Edits to a minibinder against a MarR family regulator

The target is a MarR family winged helix-turn-helix transcriptional regulator from Sphingorhabdus sp.

Target sequence: MSNRFQITALTKRLTPSVGRDLAPKCDAAPTGTELQSFIKMLLKFQHDKFKFFDPAVLSGPSWEILLDTTEASLRGEAIPASAASATTLVPLSTALRHVNNLVDAGLVRRWIDPTDKRRTSLELEPHALVAMQRYLESAWKLQRQVG

Starting binder sequence: SEARRRLYERFAAAGRDSPSAARGFISYLRGSARRGLPPPSEERVRENRELIRNLFPEFAPELLRVLDEAERRAQ

Predicted complex (target, then binder):
Amino acid sequence: MSNRFQITALTKRLTPSVGRDLAPKCDAAPTGTELQSFIKMLLKFQHDKFKFFDPAVLSGPSWEILLDTTEASLRGEAIPASAASATTLVPLSTALRHVNNLVDAGLVRRWIDPTDKRRTSLELEPHALVAMQRYLESAWKLQRQVG
Amino acid sequence: SEARRRLYERFAAAGRDSPSAARGFISYLRGSARRGLPPPSEERVRENRELIRNLFPEFAPELLRVLDEAERRAQ
């Protein structure tokens, strides 16, 4: 598990794929003012999640797992718990500890896949999905204003 | 449970849902019902209906119809 994979995944998360479809195609580097505005947006994204979620729950890998589970839930899907390692770029045992924290906080539920009893799946609790949707709508509006 | 109740109260105070939020929640409800595990209990059915009415008031009739259909298929 290399730092290069963590940097690449983090870069993809900070430069969202939605931006590819919605942001103008800019070949020029941002101005200093544009970069300052972008940094303020990123900081506000981090701070705004605490309007809905306990900061003690959402450190680092837990937030990334919650985002990944939310994306699947919006498609009507669950994710395998083992996918948390790939998403967070930490060892599987570490990722599963963060999954446990999310389950204990009542944000995620976990069950054994009936078609493969060695496989555990994750799904958001309903109230957690609604909280994520409120946060994502707020972040979406903010992203458009900075543009 | 107390933490969850405070979260619901913040949710209700934070404002109104949107059509896209309601559609995302419908997709979630249908996916959850399709997996069918664990089977919904009467308590879970009541909790889901309370959630819908409190957090998606403009879309509650449509969401409740979707939930009713999904729960029947899961039974």
């Amino acid at each position: 598990m290399s730092n290069r994979f963590q940097i690449t995944a983090l870069t993809k998360r900070l430069t969202p794929s939605v931006g590819r479809d919605l942001a103008p195609k800019c070949d020029a580097a941002p101005t200093g003012t544009e970069l300052q505005s972008f940094i303020k947006m990123l900081l506000k994204f981090q701070h705004d999640k605490f309007k809905f979620f306990d900061p003690a729950v959402l450190s680092g890998p837990s937030w990334e797992i919650l985002l990944d589970t939310t994306e699947a839930s919006l498609r009507g899907e669950a994710i395998p718990a083992s996918a948390a390692s790939a998403t967070t770029l930490v060892p599987l045992s570490t990722a599963l500890r963060h999954v446990n924290n999310l389950v204990d906080a009542g944000l995620v539920r976990r069950w054994i896949d009936p078609t493969d009893k060695r496989r555990t799946s994750l799904e958001l609790e309903p109230h957690a999905l609604v909280a994520m949707q409120r946060y994502l709508e707020s972040a979406w509006k903010l992203q458009r204003q900075v543009g | 449970s107390e933490a969850r109740r405070r979260l619901y109260e913040r949710f209700a105070a934070a404002g109104r849902d949107s059509p896209s939020a309601a559609r995302g929640f419908i997709s979630y409800l249908r996916g959850s019902a399709r997996r069918g595990l664990p089977p919904p209990s009467e308590e879970r059915v009541r909790e889901n209906r309370e959630l819908i009415r409190n957090l998606f008031p403009e879309f509650a009739p449509e969401l409740l119809r979707v939930l009713d259909e999904a729960e029947r298929r899961a039974q």

All structures here are computed, and every statement about binding is a prediction drawn from a modeled interface, not a measurement.

1. Binder L7, in helix 1, packs against target F52, R16 grazes target R134, and A21 packs and makes a backbone hydrogen bond with target Q133. What follows from L to M at position 7, R to Y at position 16 and A to P at position 21? Result: The variant is predicted to weaken binding and has no reliable pose. Proline may distort helix 2, though no edit is isolated. The parent sequence, meaning the best design so far, changes only when a variant beats it.

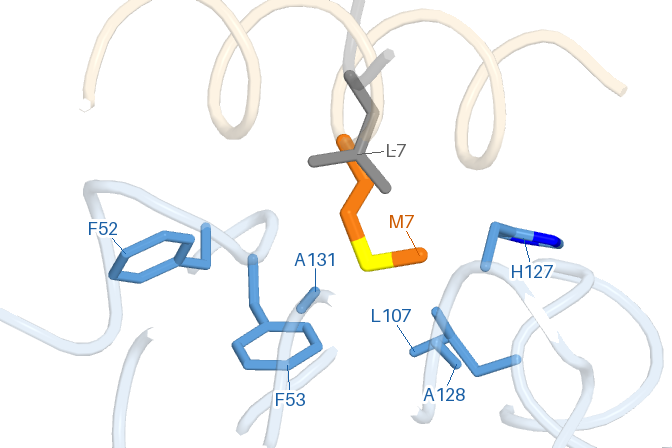
L to M at position 7 near target F52 and H127, with the old side chain gray, the new one orange and target residues blue. Dashes in these pictures mark polar contacts in a single prediction; the text follows the consensus of the predictions, so the two can differ.

2. In the binder's loops, D17 barely reaches target R134, and L37 skims target R109 and W111. How do D to G at position 17 and L to R at position 37 fare? Result: They are predicted to strengthen binding, and both enter the parent sequence. R37 packs on target W111 and forms a salt bridge with E123, while G17 stays peripheral. Binder P38 and N48 gain packing, and L55 loses a backbone hydrogen bond. Arginine plausibly suits this aromatic and acidic patch, but G17 may also contribute.

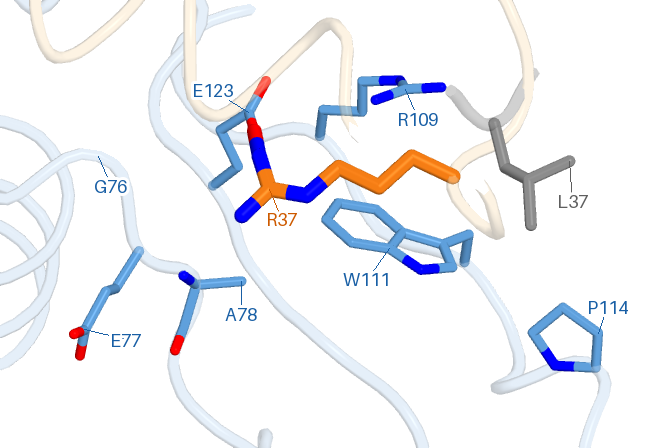
L to R at position 37 near target R109, W111 and E123.

3. Binder R10 lies at the fringe of target F50, K51, F52 and D54, and N48 packs on target P126. What comes of R to L at position 10 with N to M at position 48? Result: Binding is predicted to weaken sharply, with no dependable placement of the binder. Both edits trade polar groups for hydrophobic ones, but the old contacts do little to explain the loss.

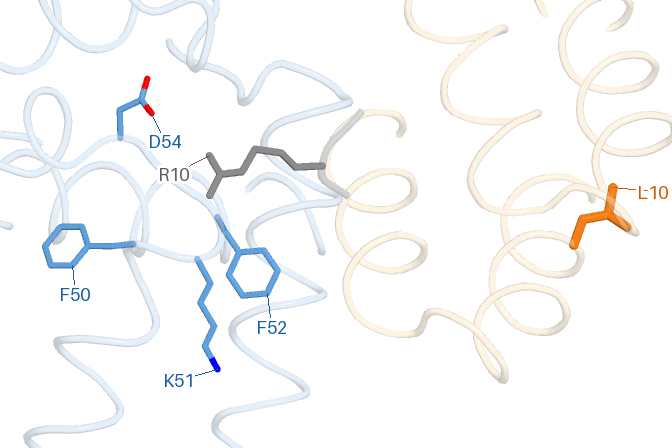
R to L at position 10, overlaid on the parent pose near target K51, F52 and D54.

4. Binder L51, in helix 3, rests against target P126, H127 and V130. What does L to T at position 51 do? Result: This edit is predicted to be deleterious, and the pose becomes uncertain. Threonine is shorter and more polar, so it probably covers this largely nonpolar patch less well.

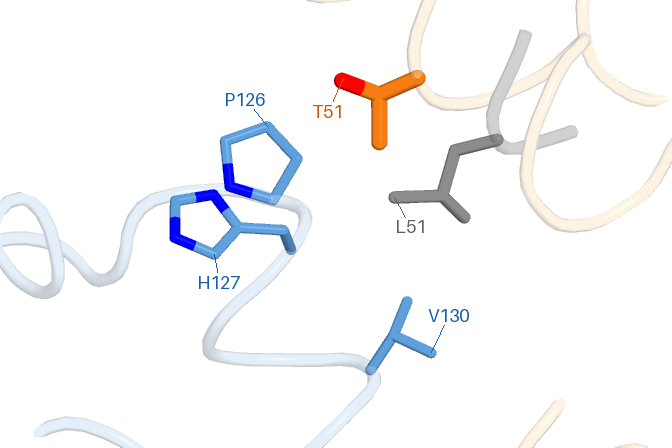
L to T at position 51 near target P126, H127 and V130.

5. Binder L7 now packs on target F53 and H127, S20 brushes target E137, and R37 meets target W111 and E123. What about L to F at position 7, S to E at position 20 and R to E at position 37? Result: The combination is predicted to weaken binding greatly, leaving no trustworthy pose. The new glutamates may be repelled by target E137 and E123, and phenylalanine may fit poorly.

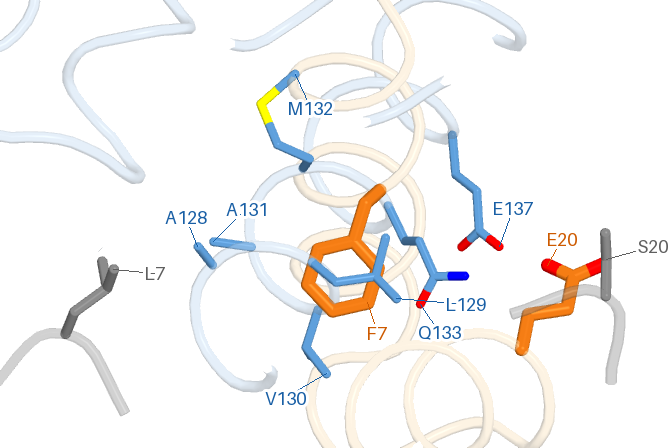
L to F at position 7 and S to E at position 20, overlaid on the parent pose near target A131, Q133 and E137.

6. Binder Y28 packs on target S73, E123, L124, P126 and L129 and hydrogen bonds to the L124 backbone. Binder P38 contacts target R109 and W111, and L51 covers target P126, H127 and V130. How do Y to L at position 28, P to V at position 38 and L to Y at position 51 perform? Result: They are predicted to be strongly deleterious, and the model cannot settle on a pose. Losing the ring and hydroxyl of Y28 is one plausible cause.

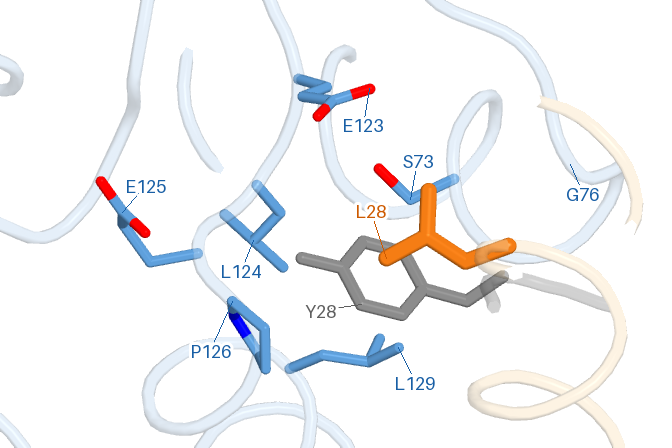
Y to L at position 28 near target E123, L124, P126 and L129.

7. With binder L7 against target F53 and H127, what is the effect of L to Q at position 7? Result: The edit is predicted to weaken binding, and no convincing complex emerges. A polar amide is probably a poor substitute for leucine among these rings.

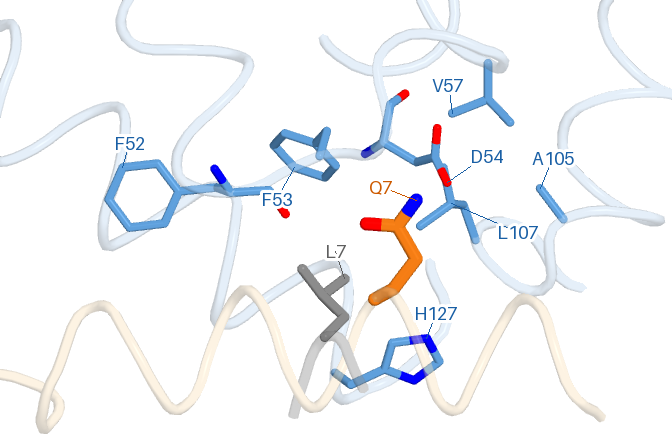
L to Q at position 7 near target F52, F53 and H127.

8. Binder R10 lightly touches the target around F52 and D54, while R44 forms a salt bridge with target E125 but sits near the like charge of R109. What follows from R to E at position 10 and R to L at position 44? Result: The pair is predicted to be highly deleterious, with the pose unresolved. Position 10 may matter more than its slight contacts suggest, although the edits cannot be separated.

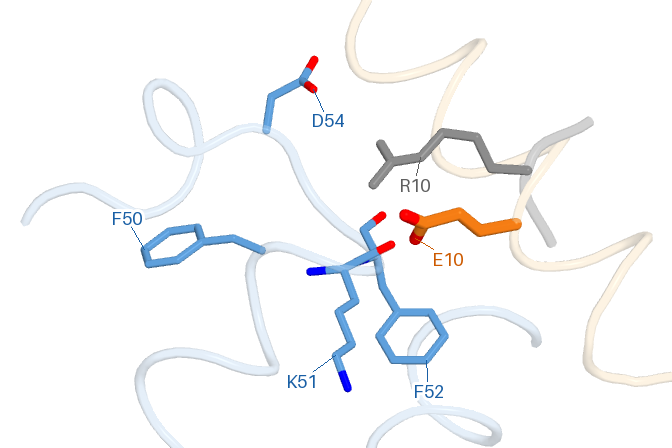
R to E at position 10, overlaid on the parent pose near target K51, F52 and D54.

9. Binder R4 packs on target G106 and H127 and pairs with E125, S27 skirts target S73, L74 and G76, and Y28 lies against target L124 and its neighbors. What comes of R to L at position 4, S to L at position 27 and Y to N at position 28? Result: Binding is predicted to weaken markedly, and the binder's placement is unclear. Losing the salt bridge, the aromatic packing or both could be responsible.

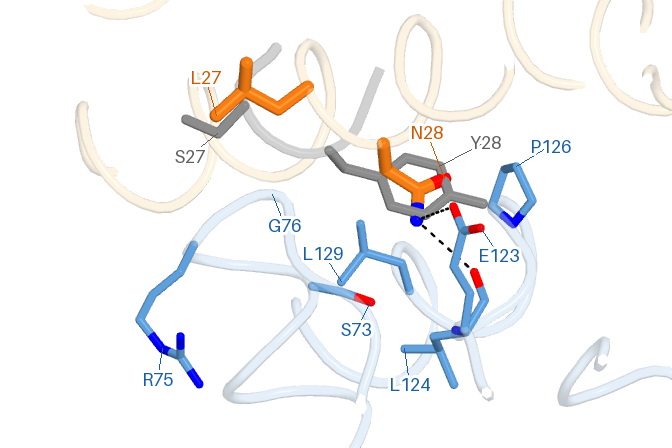
Y to N at position 28 and S to L at position 27 near target S73, G76 and L124.

10. Binder A21, in helix 2, packs on target Q133 and hydrogen bonds to it through the backbone. How does A to Y at position 21 fare? Result: The edit is predicted to be strongly deleterious and yields no credible pose. A broad, rigid ring may be hard to accommodate against this polar stretch of target helix.

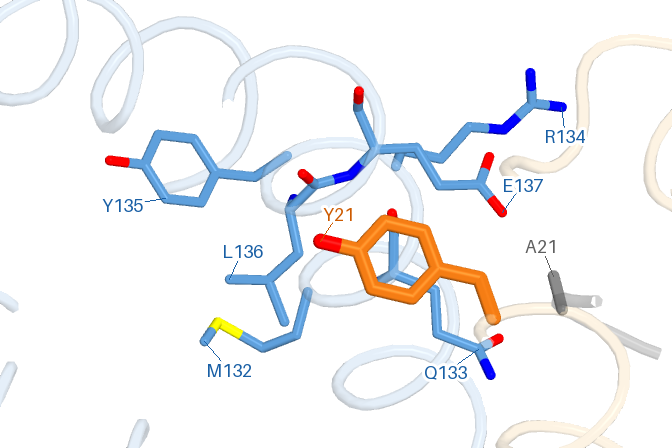
A to Y at position 21, overlaid on the parent pose near target Q133, R134 and E137.

11. Binder G24 just reaches target L74 and Q133, and Y28 packs from target E123 across to L129. What happens with G to K at position 24 and Y to V at position 28? Result: They are predicted to weaken binding substantially, without a clear pose. Valine cannot match tyrosine's reach or hydrogen bond, and lysine may crowd the space glycine leaves.

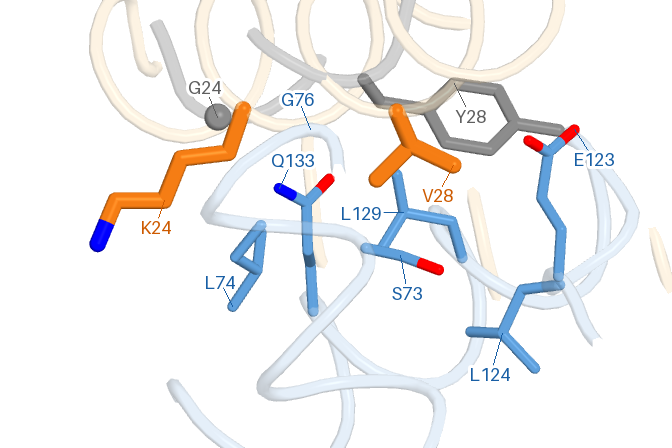
Y to V at position 28 and G to K at position 24, overlaid on the parent pose near target L74, L124 and Q133.

12. Binder F11, in helix 1, packs against target V130, A131 and R134. What does F to V at position 11 do? Result: The edit is predicted to weaken binding severely, and the docking is indeterminate. Valine may be too short to reach this surface, and its branching near the backbone suits helices poorly.

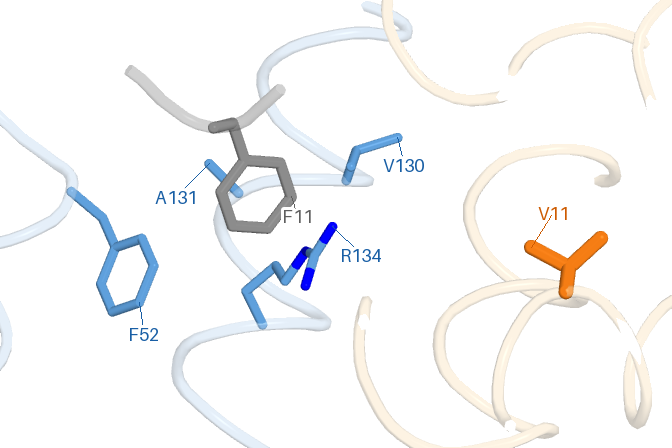
F to V at position 11, overlaid on the parent pose near target V130, A131 and R134.

13. Binder A21 meets target Q133, G31 grazes target G76, and L51 packs on target P126, H127 and V130. What about A to K at position 21, G to A at position 31 and L to M at position 51? Result: This variant is predicted to be highly deleterious and lacks a reliable pose. The contacts single out no cause, though even a methyl group might crowd target G76.

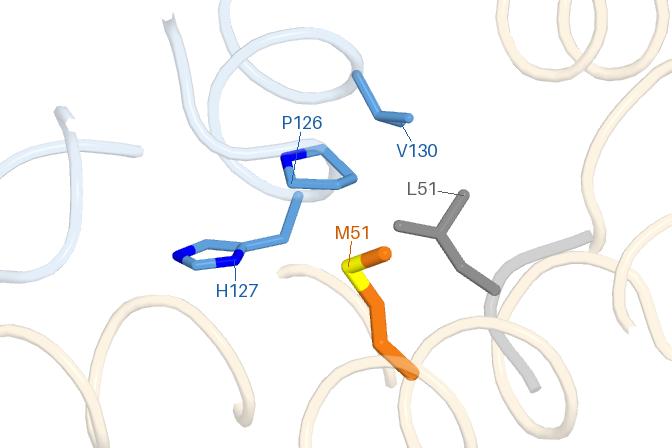
L to M at position 51 near target P126, H127 and V130.

14. Binder R34 hydrogen bonds to the backbone of target G76, and F56 packs on target V130. How do R to D at position 34 and F to I at position 56 perform? Result: Binding is predicted to weaken greatly, with no well-defined complex. Aspartate cannot donate that hydrogen bond, and isoleucine may cover V130 less well.

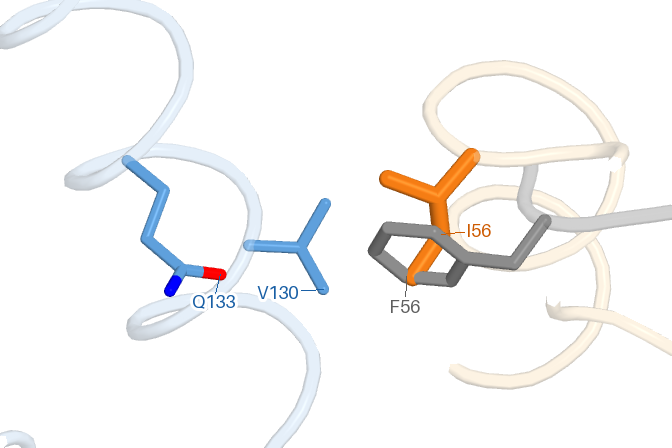
F to I at position 56 near target V130 and Q133.

15. Binder F11 and F56 both touch target V130, with F11 also on A131 and R134. What follows from F to M at position 11 and F to Y at position 56? Result: The pair is predicted to be deleterious, and its pose is doubtful. Methionine's flexibility or a partly buried tyrosine hydroxyl could carry the cost.

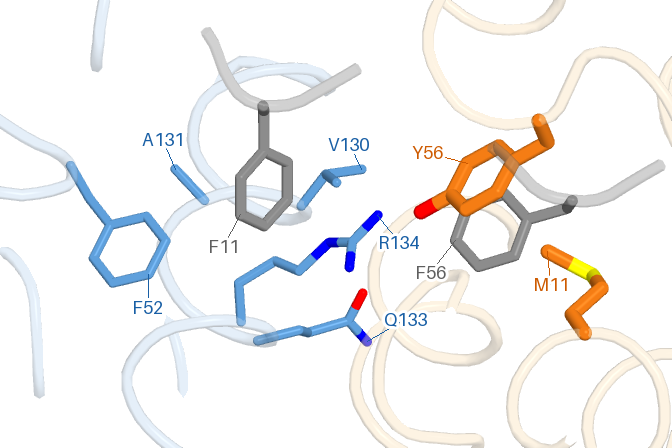
F to M at position 11 and F to Y at position 56, overlaid on the parent pose near target V130, A131 and R134.

16. Binder L7 packs on target F53 and H127, G31 borders target G76, and R37 engages target W111 and E123. What comes of L to R at position 7, G to A at position 31 and R to P at position 37? Result: They are predicted to weaken binding sharply, and no firm pose is found. Putting charge at a hydrophobic site and removing a salt bridge may both hurt.

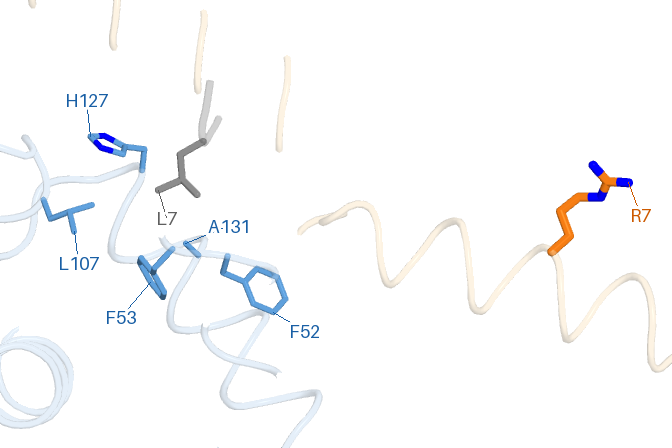
L to R at position 7, overlaid on the parent pose near target F52, F53 and H127.

17. Binder R44, in helix 3, pairs with target E125 while lying close to target R109. What is the effect of R to E at position 44? Result: The edit is predicted to be beneficial and joins the parent sequence. E44 forms a salt bridge with R109. Turning that repulsion into attraction apparently outweighs giving up E125.

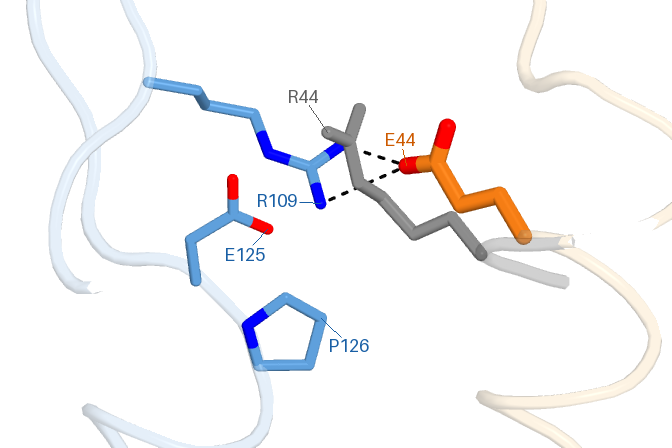
R to E at position 44 near target R109, E125 and P126.

18. Binder L7 now packs on target F53, L107 and H127, and A21 still meets target Q133. How do L to Q at position 7 and A to R at position 21 fare? Result: The variant is predicted to be strongly deleterious. R21 keeps the Q133 contacts, packs on target R134 despite their like charge, and forms a salt bridge with E137. Q7 retains only L107, binder Y8 loses target H127, and binder F11 loses target V130 and R134. Despite small gains elsewhere, loosened helix 1 packing probably dominates, consistent with variant 7.

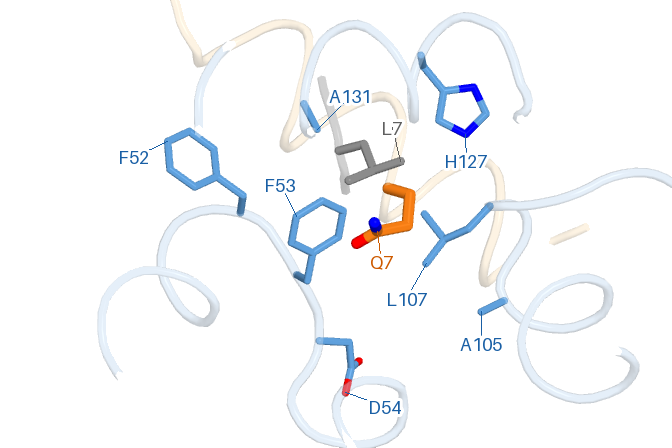
L to Q at position 7 near target F53, L107 and H127.

19. Binder F11 packs on target F52, V130, A131 and R134, A21 rests on target Q133, and L55 only brushes target V130 and R134. What happens with F to L at position 11, A to R at position 21 and L to Q at position 55? Result: They are predicted to strengthen binding greatly, and all are kept. L11 packs on target F52, H127, V130 and A131, with a backbone hydrogen bond to R134. R21 repeats its contacts from variant 18, including the E137 salt bridge, and Q55 packs on V130 and hydrogen bonds to R134. Hydrophobic packing with polar partners at its rim likely explains the gain, though no single edit can be credited.

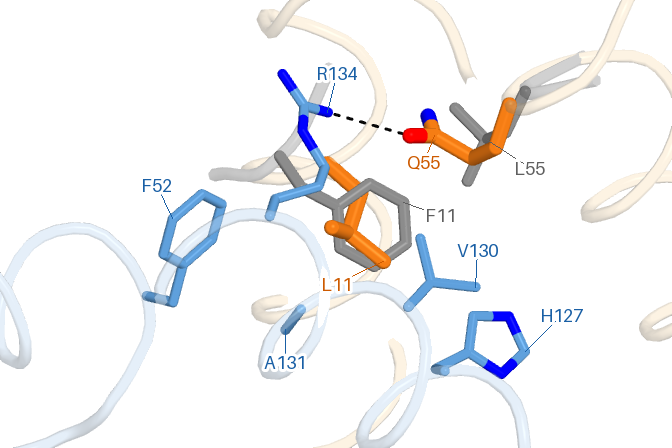
F to L at position 11 and L to Q at position 55 near target F52, V130 and R134.

Variant 19 is the best design overall, predicted to bind far more strongly than the start and with a confidently modeled interface. It accumulates the edits of variants 2, 17 and 19.

Final binder sequence: SEARRRLYERLAAAGRGSPSRARGFISYLRGSARRGRPPPSEEEVRENRELIRNQFPEFAPELLRVLDEAERRAQ

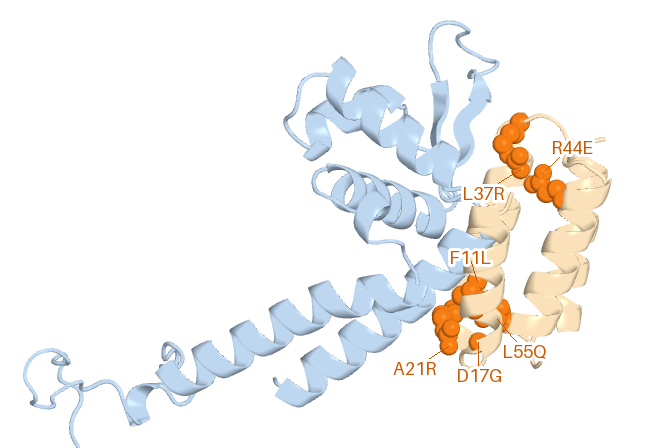
The final complex, with the target pale blue, the binder pale orange and side chains that differ from the start as orange spheres.

The predictions favor hydrophobic cover for target F52 and the helix from P126 to A131, supplied by binder L7, L11, F25, L51 and F56. Binder Y28 adds broad packing and a hydrogen bond to the target L124 backbone, and every variant replacing it fares far worse, though always with other edits present.

Around this core, the predictions favor complementary polar side chains: binder R4 for target E125, R21 for E137, R37 for E123 and W111, E44 for R109, and Q55 for R134. Of these, only E44 is tested alone. The clearest things to avoid are polar residues such as glutamine at binder position 7 or threonine at 51, valine at 11, tyrosine at 21, and a positive charge at 44 facing target R109.